Replacements in an antibody Fv modelled against a DUF4286 family protein

The target is a DUF4286 family protein from Flavobacteriales: MILYNVTINIDDEVHDEWLSWMKEVHIPDVMNTGYFVENKICKILAESEGGVSYSIQYLCKSMDELENYQKEHAPRLQKEHTDKYAGRFAAFRTLLEVVHKQDK

The starting Fv, with its heavy chain (HC) and light chain (LC) each numbered sequentially: VH: QVQLVQSGAEVKKPGASVKVSCKASGYTFTSYNIHWVRQAPGQGLEWMGYINPGNGNTNYHQNFKDRVTMTRDTSISTAYMELSRLRSDDTAVYYCARSLFFGIIFTYLDPWGQGTTVTVSS VL: DIVMSQSPSSLSASVGDRVTITCKSSQSSSIYIQVENSLAWYQQKPGKSPKLLIYWNAKRASGVPDRFSGSGSGTDFTLTISSLQPEDFATYYCQQAGLEVTFGQGTKLEIK

In silico complex, binder last:
């Protein structure tokens, strides 16, 4: 399993609107591509120099499916976010391999 | 205010070791990585590695991994960098810096310590 | 092995000038790290430690004047000083975030 993680800092002035739009529009648009089986959005509790930081996690079954997402959908979906919030956010994307999970 | 205060200048002979200290104040020491960066006279910035003060884990640049040891003492909020088998080309100013931590892998350096001059001469 | 190349290596400018410094990465990013707005810029005056100016390509650190701006994406990044002040004569370094920290070689900005 591959975890596609987006770390984002969003300006305070647009935070509430952005969070609602993320939950109601943008995250569903990403999930509706069919390439991700799970999403989680977490507020980062660590101290920052301003704005509010989040980890937005999308779980994918394989690198091949993620590469297809990146070719087929990522430019459009990243543009959707940038067109709306340019100058109000910064983002850092990482790919992680899930090596262990334990529930209880 | 967030501050990093380093130990004073050192003069060493080739083959010796040097240990530089970096005392943190104004924030939770164990929550942010401490990086070490050096600058030889007239040269640019060279990243040496970091320590996680919370658990003591380190990541060293390949060029230094055989000679550098980074440690910390959480009871006095102090990080240390020790460089062994000194050569004349280790003459530099050595800086500690705190990472700004956002997310899993995210490293920008603020603040920096004032620097510690290490001179290695025969 | 990521190499950050700054251009120019040095430049002379007058107070009031608009100056631009560029930084280029040797690779766009690894498949494991896709960075957007991940670049930082530092200012260093002689005998002083570096100071963070810009992070996430374009976000100014606390207390940094708005004449400093950053831009760019992919492998090509710029730092712009819109109206140069006497205190801006210094060496400037770019840095890309990643698994390891990598600095550009520096750009020395001198008074002319």
């Amino acid at each position: 399993m591959i975890l596609y993680n987006v770390t984002i800092n969003i300006d305070d002035e647009v935070h509430d609107e952005w969070l609602s739009w993320m939950k109601e529009v943008h995250i569903p648009d990403v999930m509706n591509t069919g390439y991700f089986v799970e999403n989680k959005i977490c507020k980062i509790l660590a101290e920052s120099e301003g704005g509010v930081s989040y980890s937005i996690q999308y779980l994918c079954k394989s690198m091949d499916e993620l590469e297809n997402y990146q070719k087929e959908h990522a430019p459009r979906l990243q543009k959707e976010h940038t067109d709306k919030y340019a100058g109000r956010f910064a983002a850092f994307r990482t790919l992680l391999e899930v090596v262990h999970k334990q529930d209880k | 205010q967030v501050q990093l205060v380093q130990s004073g200048a050192e003069v060493k002979k080739p083959g010796a070791s040097v240990k530089v200290s970096c005392k943190a104040s104004g924030y939770t020491f164990t929550s942010y990585n401490i990086h070490w960066v050096r600058q030889a006279p007239g040269q640019g910035l060279e990243w040496m590695g970091y320590i996680n003060p919370g658990n003591g884990n380190t990541n060293y640049h390949q060029n230094f991994k055989d000679r550098v040891t980074m440690t910390r003492d959480t009871s006095i909020s102090t990080a240390y960098m020790e460089l062994s088998r000194l050569r004349s080309d280790d003459t530099a100013v050595y800086y500690c810096a705190r990472s700004l931590f956002f997310g899993i892998i995210f490293t920008y350096l603020d603040p920096w310590g004032q620097g510690t001059t290490v001179t290695v001469s025969s | 092995d990521i190499v950050m190349s700054q251009s120019p290596s040095s430049l002379s400018a007058s107070v009031g000038d608009r100056v631009t410094i560029t930084c280029k990465s040797s690779q766009s990013s690894s498949i494991y790290i896709q960075v957007e707005n991940s670049l930082a810029w530092y200012q260093q005056k002689p005998g002083k430690s570096p100071k963070l100016l810009i992070y996430w390509n374009a976000k100014r650190a606390s207390g940094v004047p708005d004449r400093f701006s950053g831009s760019g994406s992919g492998t090509d990044f710029t730092l712009t000083i819109s109206s140069l002040q006497p205190e801006d004569f210094a060496t400037y370094y770019c840095q890309q975030a990643g698994l390891e920290v990598t600095f550009g070689q520096g750009t020395k900005l001198e008074i002319k």

All structures and effects on binding described here are computed, not measured.

The first variant combines LC W56S and LC A97M, and predicted binding is about unchanged. LC W56 rests against target N9 and A90, whereas the small serine only grazes A90, and neither residue at LC 97 holds a contact. The pose shifts, bringing HC F101 against target N9 and G50 and HC F102 against target A46, which may offset the lost ring. The starting design remains the running best.

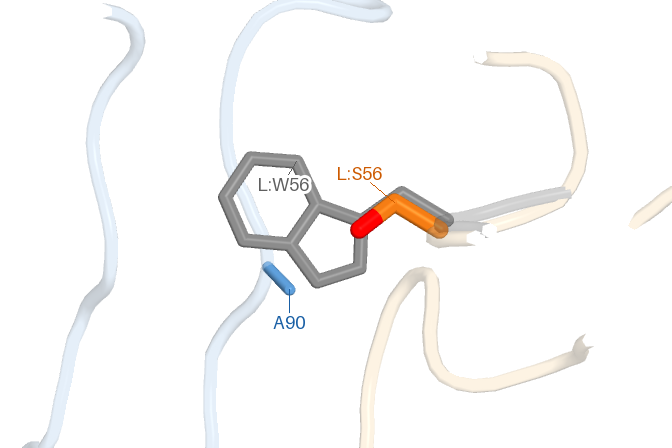
LC W56S near target A90, with the old binder laid onto the new pose, the old side chain gray, the new one orange and the target blue. Only one of the repeated predictions is pictured each time, with dashes for its possible hydrogen bonds; the text goes by what most predictions agree on, which may be fewer bonds.

LC N37E with LC Y55R is predicted to be tolerated, without benefit, and is not kept. The glutamate adds target F89 to the asparagine's contact with A90, while framework position LC 55 merely trades a glancing touch of target E49 for one of G50.

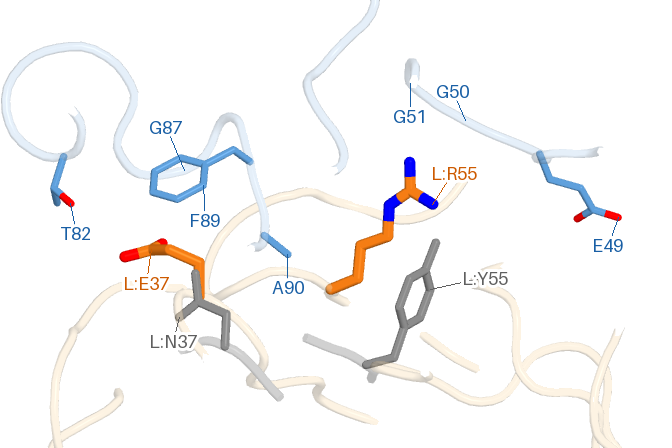
LC N37E and LC Y55R with target residues including E49, G50, F89 and A90.

HC F101Q gives a poorer predicted binder and is dropped. The phenylalanine, in CDR-H3, only brushes target E47, and the variant cannot be placed reliably on the target, so contacts do not explain the loss.

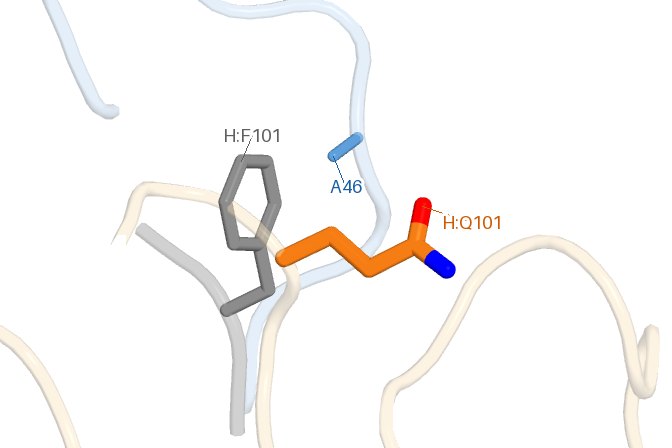
HC F101Q near target A46, with the variant laid onto the earlier pose.

With HC F106T, the modelled interaction stays about as strong. The phenylalanine lies against target F92, while the threonine makes no lasting contact. New packing of HC L100 on target S48 and HC F102 on target T7 may compensate. The running best is unchanged.

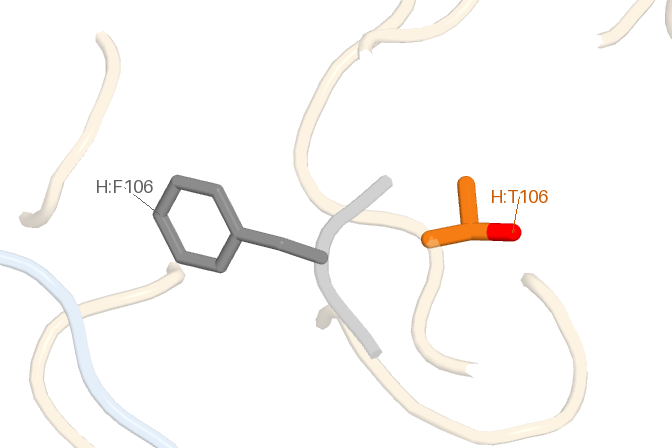
HC F106T, with the old binder laid onto the new pose.

HC F102L together with LC W56H is expected neither to help nor to hurt, and is not adopted. HC 102 stays marginal, skimming target E47 instead of T7 and S53. The histidine retains the tryptophan's contact with target A90 but loses N9. In a shifted pose, HC F101 meets target E49 and LC L99 meets target F92, perhaps balancing that loss.

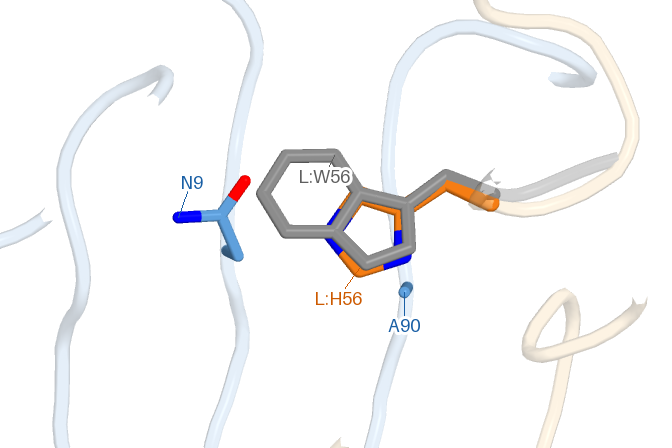
LC W56H with target N9 and A90, the old binder laid onto the new pose.

The variant carrying HC L100K and LC I31R is a far better predicted binder and becomes the running best. In CDR-L1, the isoleucine's packing against target M63, E67 and L95 gives way to an arginine salt bridge with E67. In CDR-H3, the lysine lightly touches target S48 and E49, much as the leucine did E49. The pose moves, adding contacts from HC S31 and HC Y32 to target E47 and from HC F101 to target N9. Positive charge plausibly suits both acidic patches, but neither replacement can be credited alone.

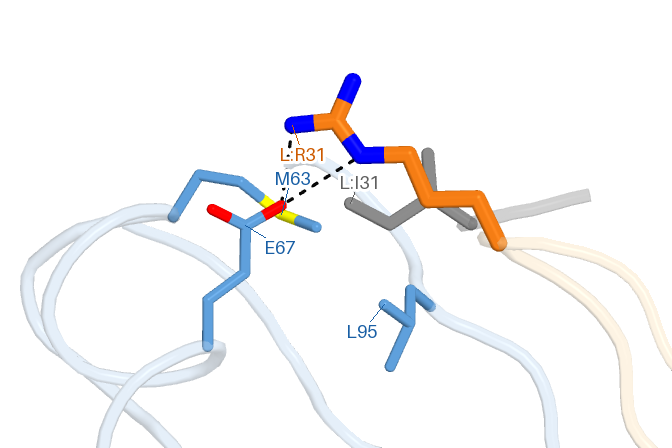
LC I31R with target M63, E67 and L95.

On this new background, HC F101Q is predicted to be severely damaging and is rejected. The ring now lies against target N9, E49 and G50, and glutamine holds none of them. The HC S31 and HC Y32 contacts with target E47 also go, as does a hydrogen bond from LC W56 to target N9. A hydrophobic side chain here may help seat the surrounding loops.

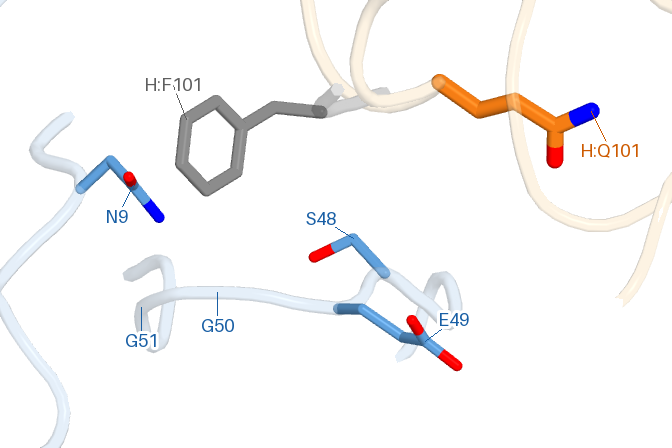
HC F101Q with target N9 and S48 to G51.

HC K100Y weakens the modelled interaction, so the lysine stays. Tyrosine packs against target S48, which lysine only skims, but HC S31 loses its hydrogen bond to target E47 and HC F101 leaves target N9 and E49. Either the added bulk or the loss of charge beside this acidic loop could be responsible.

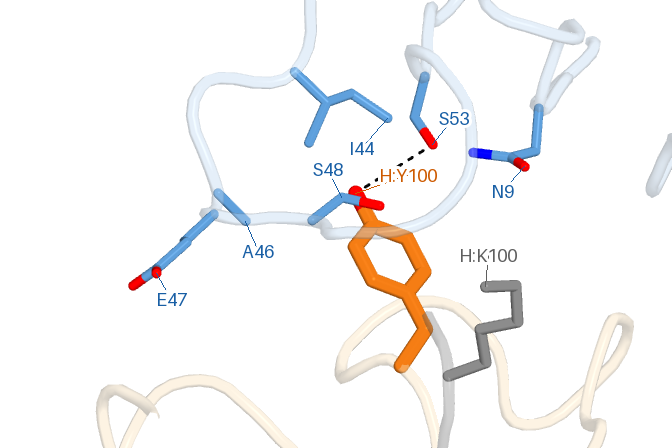
HC K100Y with target residues including N9, E47 and S48, the old binder laid onto the new pose.

LC N37G is predicted to be highly advantageous and joins the running best. The asparagine packs against target F89 and A90 and hydrogen-bonds to the F89 backbone, whereas glycine hardly reaches either. LC Q34, however, gains a hydrogen bond to target Q78. Glycine may let CDR-L1 settle more comfortably, although the contacts alone do not account for so large a gain.

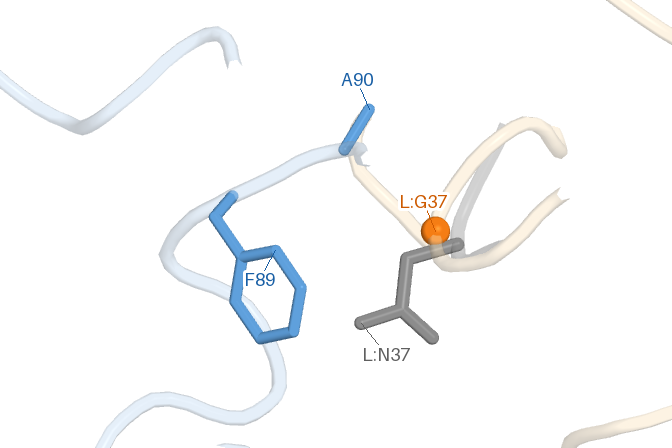
LC N37G with target F89 and A90.

HC F101L leaves predicted binding about the same and is not carried forward. Leucine keeps the contact with target N9 but not E49. HC F102 gains a backbone hydrogen bond to target S48, while LC W56 stops packing against target N9. Set beside the glutamine variants, this suggests that HC 101 needs hydrophobicity more than an aromatic ring.

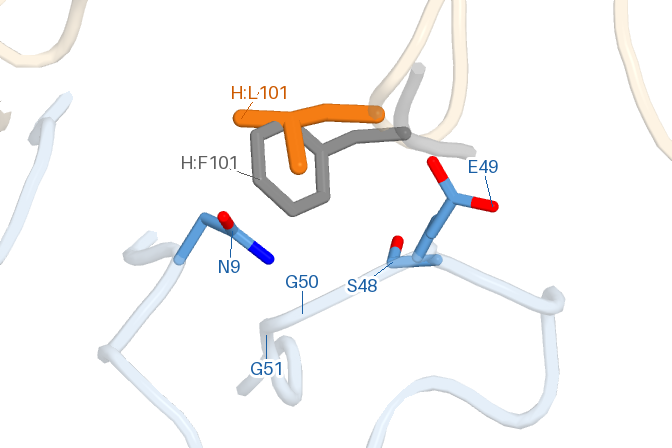
HC F101L with target N9 and S48 to G51.

The replacement LC E36N is expected to hurt and is discarded. The glutamate forms a salt bridge with target R93, hydrogen-bonds to T82 and lies against F89. Asparagine keeps the backbone pairing with target A91 but otherwise offers only a hydrogen bond to R93, and LC Q34 loses a hydrogen bond to that arginine. Both charge and reach probably matter.

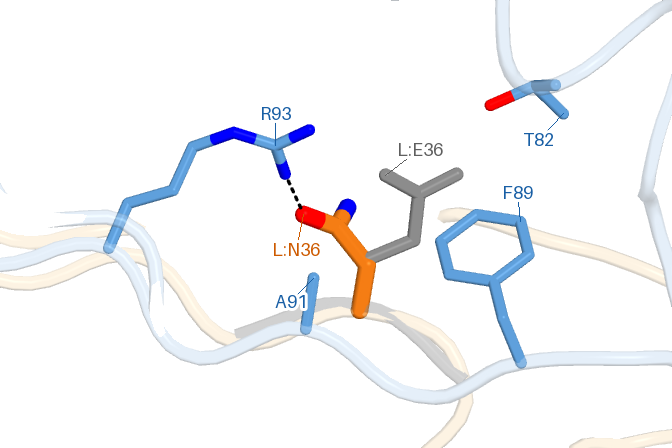
LC E36N with target T82, F89, A91 and R93.

Combining HC Y32N with LC R31G yields a poorer predicted binder, and the running best stands. The CDR-H1 tyrosine covers target E47 to E49 and hydrogen-bonds to the E49 backbone, while asparagine has no stable contact. The glycine gives up the salt bridge to target E67, and one between HC K100 and target E49 also disappears. The cost cannot be divided between the two replacements.

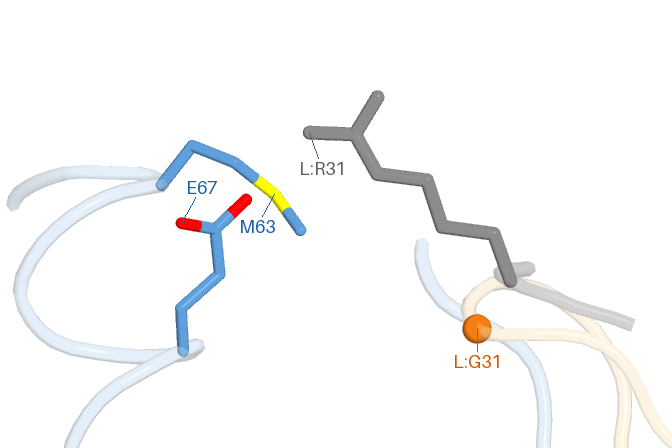
LC R31G with target M63 and E67.

With HC Y108T the modelled interaction gets stronger, and this variant becomes the running best. The tyrosine only grazes target A90 and threonine makes no persistent contact, so the benefit is probably indirect, through a rearranged CDR-H3. HC K100 gains a hydrogen bond to the target E49 backbone, HC F102 gains one to target S48, and HC F106 exchanges target F92 for T7, though LC W56 loses packing against target N9.

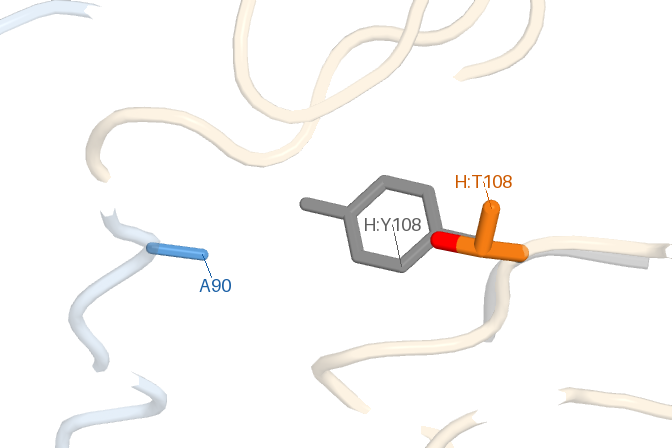
HC Y108T near target A90.

HC F106L is predicted to be damaging and is not kept. The phenylalanine now spans target T7, I8, N9, A90 and A91, while leucine reaches only the two alanines. Threonine was tolerated here when the ring rested only on target F92, so the ring's value seems to depend on how the loop is seated.

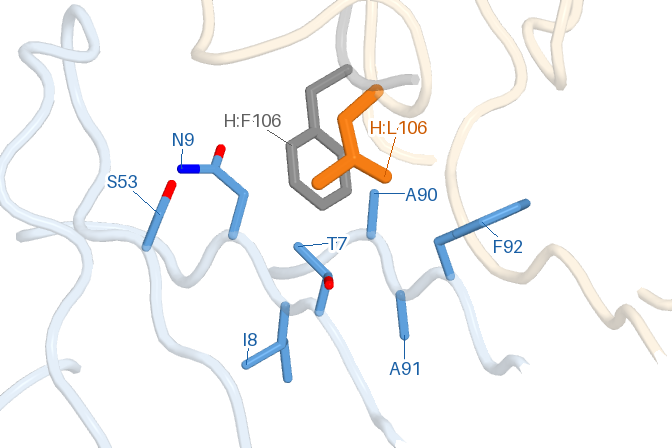
HC F106L with target residues including T7 to N9 and A90 to F92.

Pairing HC I105N with LC V35K makes the modelled interaction much weaker, and both are rejected. Each position still touches target F92, but HC 105 loses target T7, and hydrogen bonds from HC K100 to target E49 and LC Q34 to target R93 disappear. Polar or charged groups probably suit the surroundings of F92 poorly, though their separate effects are unknown.

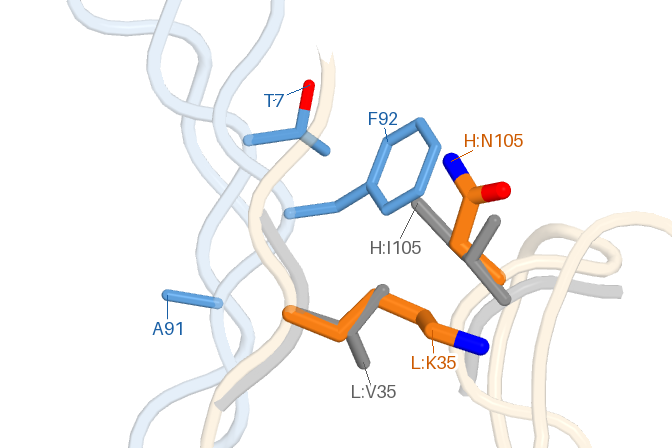
HC I105N and LC V35K with target T7, A91 and F92.

LC W56Y, in CDR-L2, is a poorer predicted binder, so tryptophan is retained. Tyrosine preserves the hydrogen bond to target N9 and most of the packing, losing I10 while adding N9 and G87. HC F102 loses its backbone hydrogen bond to target S48, but other contacts form, leaving no clear explanation.

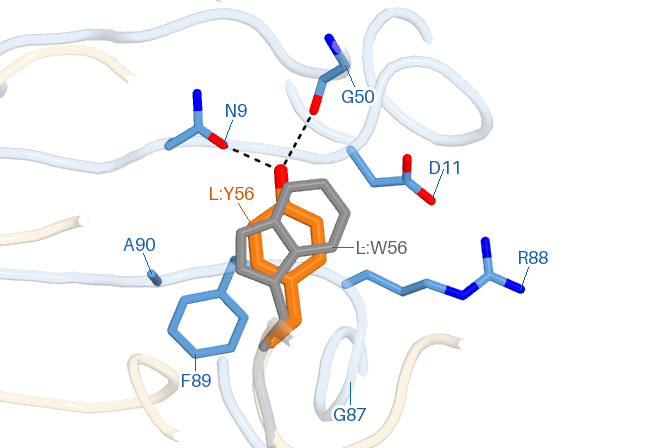
LC W56Y with target residues including N9, D11 and G87 to A90.

LC R31K is predicted to be neutral, and arginine stays. Lysine keeps the salt bridge with target E67, and adds packing against M63 and a backbone hydrogen bond to Q70 without evident benefit. The shared positive charge appears to be what counts.

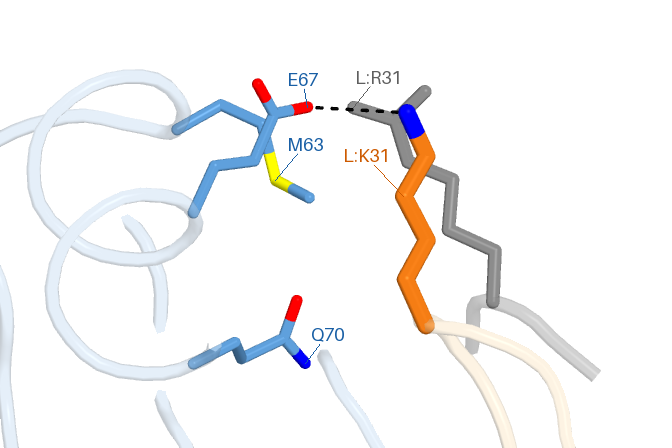
LC R31K with target M63, E67 and Q70.

The best design overall, a far better predicted binder than the start and with a confidently modelled interface, carries HC L100K, HC Y108T, LC I31R and LC N37G: VH: QVQLVQSGAEVKKPGASVKVSCKASGYTFTSYNIHWVRQAPGQGLEWMGYINPGNGNTNYHQNFKDRVTMTRDTSISTAYMELSRLRSDDTAVYYCARSKFFGIIFTTLDPWGQGTTVTVSS VL: DIVMSQSPSSLSASVGDRVTITCKSSQSSSRYIQVEGSLAWYQQKPGKSPKLLIYWNAKRASGVPDRFSGSGSGTDFTLTISSLQPEDFATYYCQQAGLEVTFGQGTKLEIK

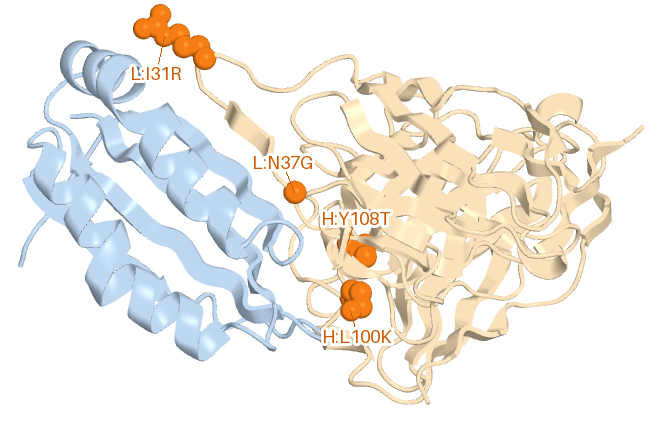
The final complex, with the target pale blue, the binder pale orange and side chains that differ from the start as orange spheres.

The predictions favor a binder whose CDR-L1 pairs its backbone with the target strand at A91, R93 and L95, with a positive side chain at LC 31 for target E67, glutamate at LC 36 for target R93, and glycine at LC 37. They favor hydrophobic residues around target F92 (LC I33, LC V35 and HC I105), phenylalanine or leucine at HC 101 against target N9 and, in the final pose, the large rings of HC F106 and LC W56 near target N9 and A90. The acidic target loop from E47 to E49 is met by HC S31, HC Y32, HC R98 and HC K100, and threonine is preferred to tyrosine at HC 108. They disfavor glutamine at HC 101, tyrosine at HC 100, the polar pair beside target F92, and variants that give up the salt bridges to target E67 or R93.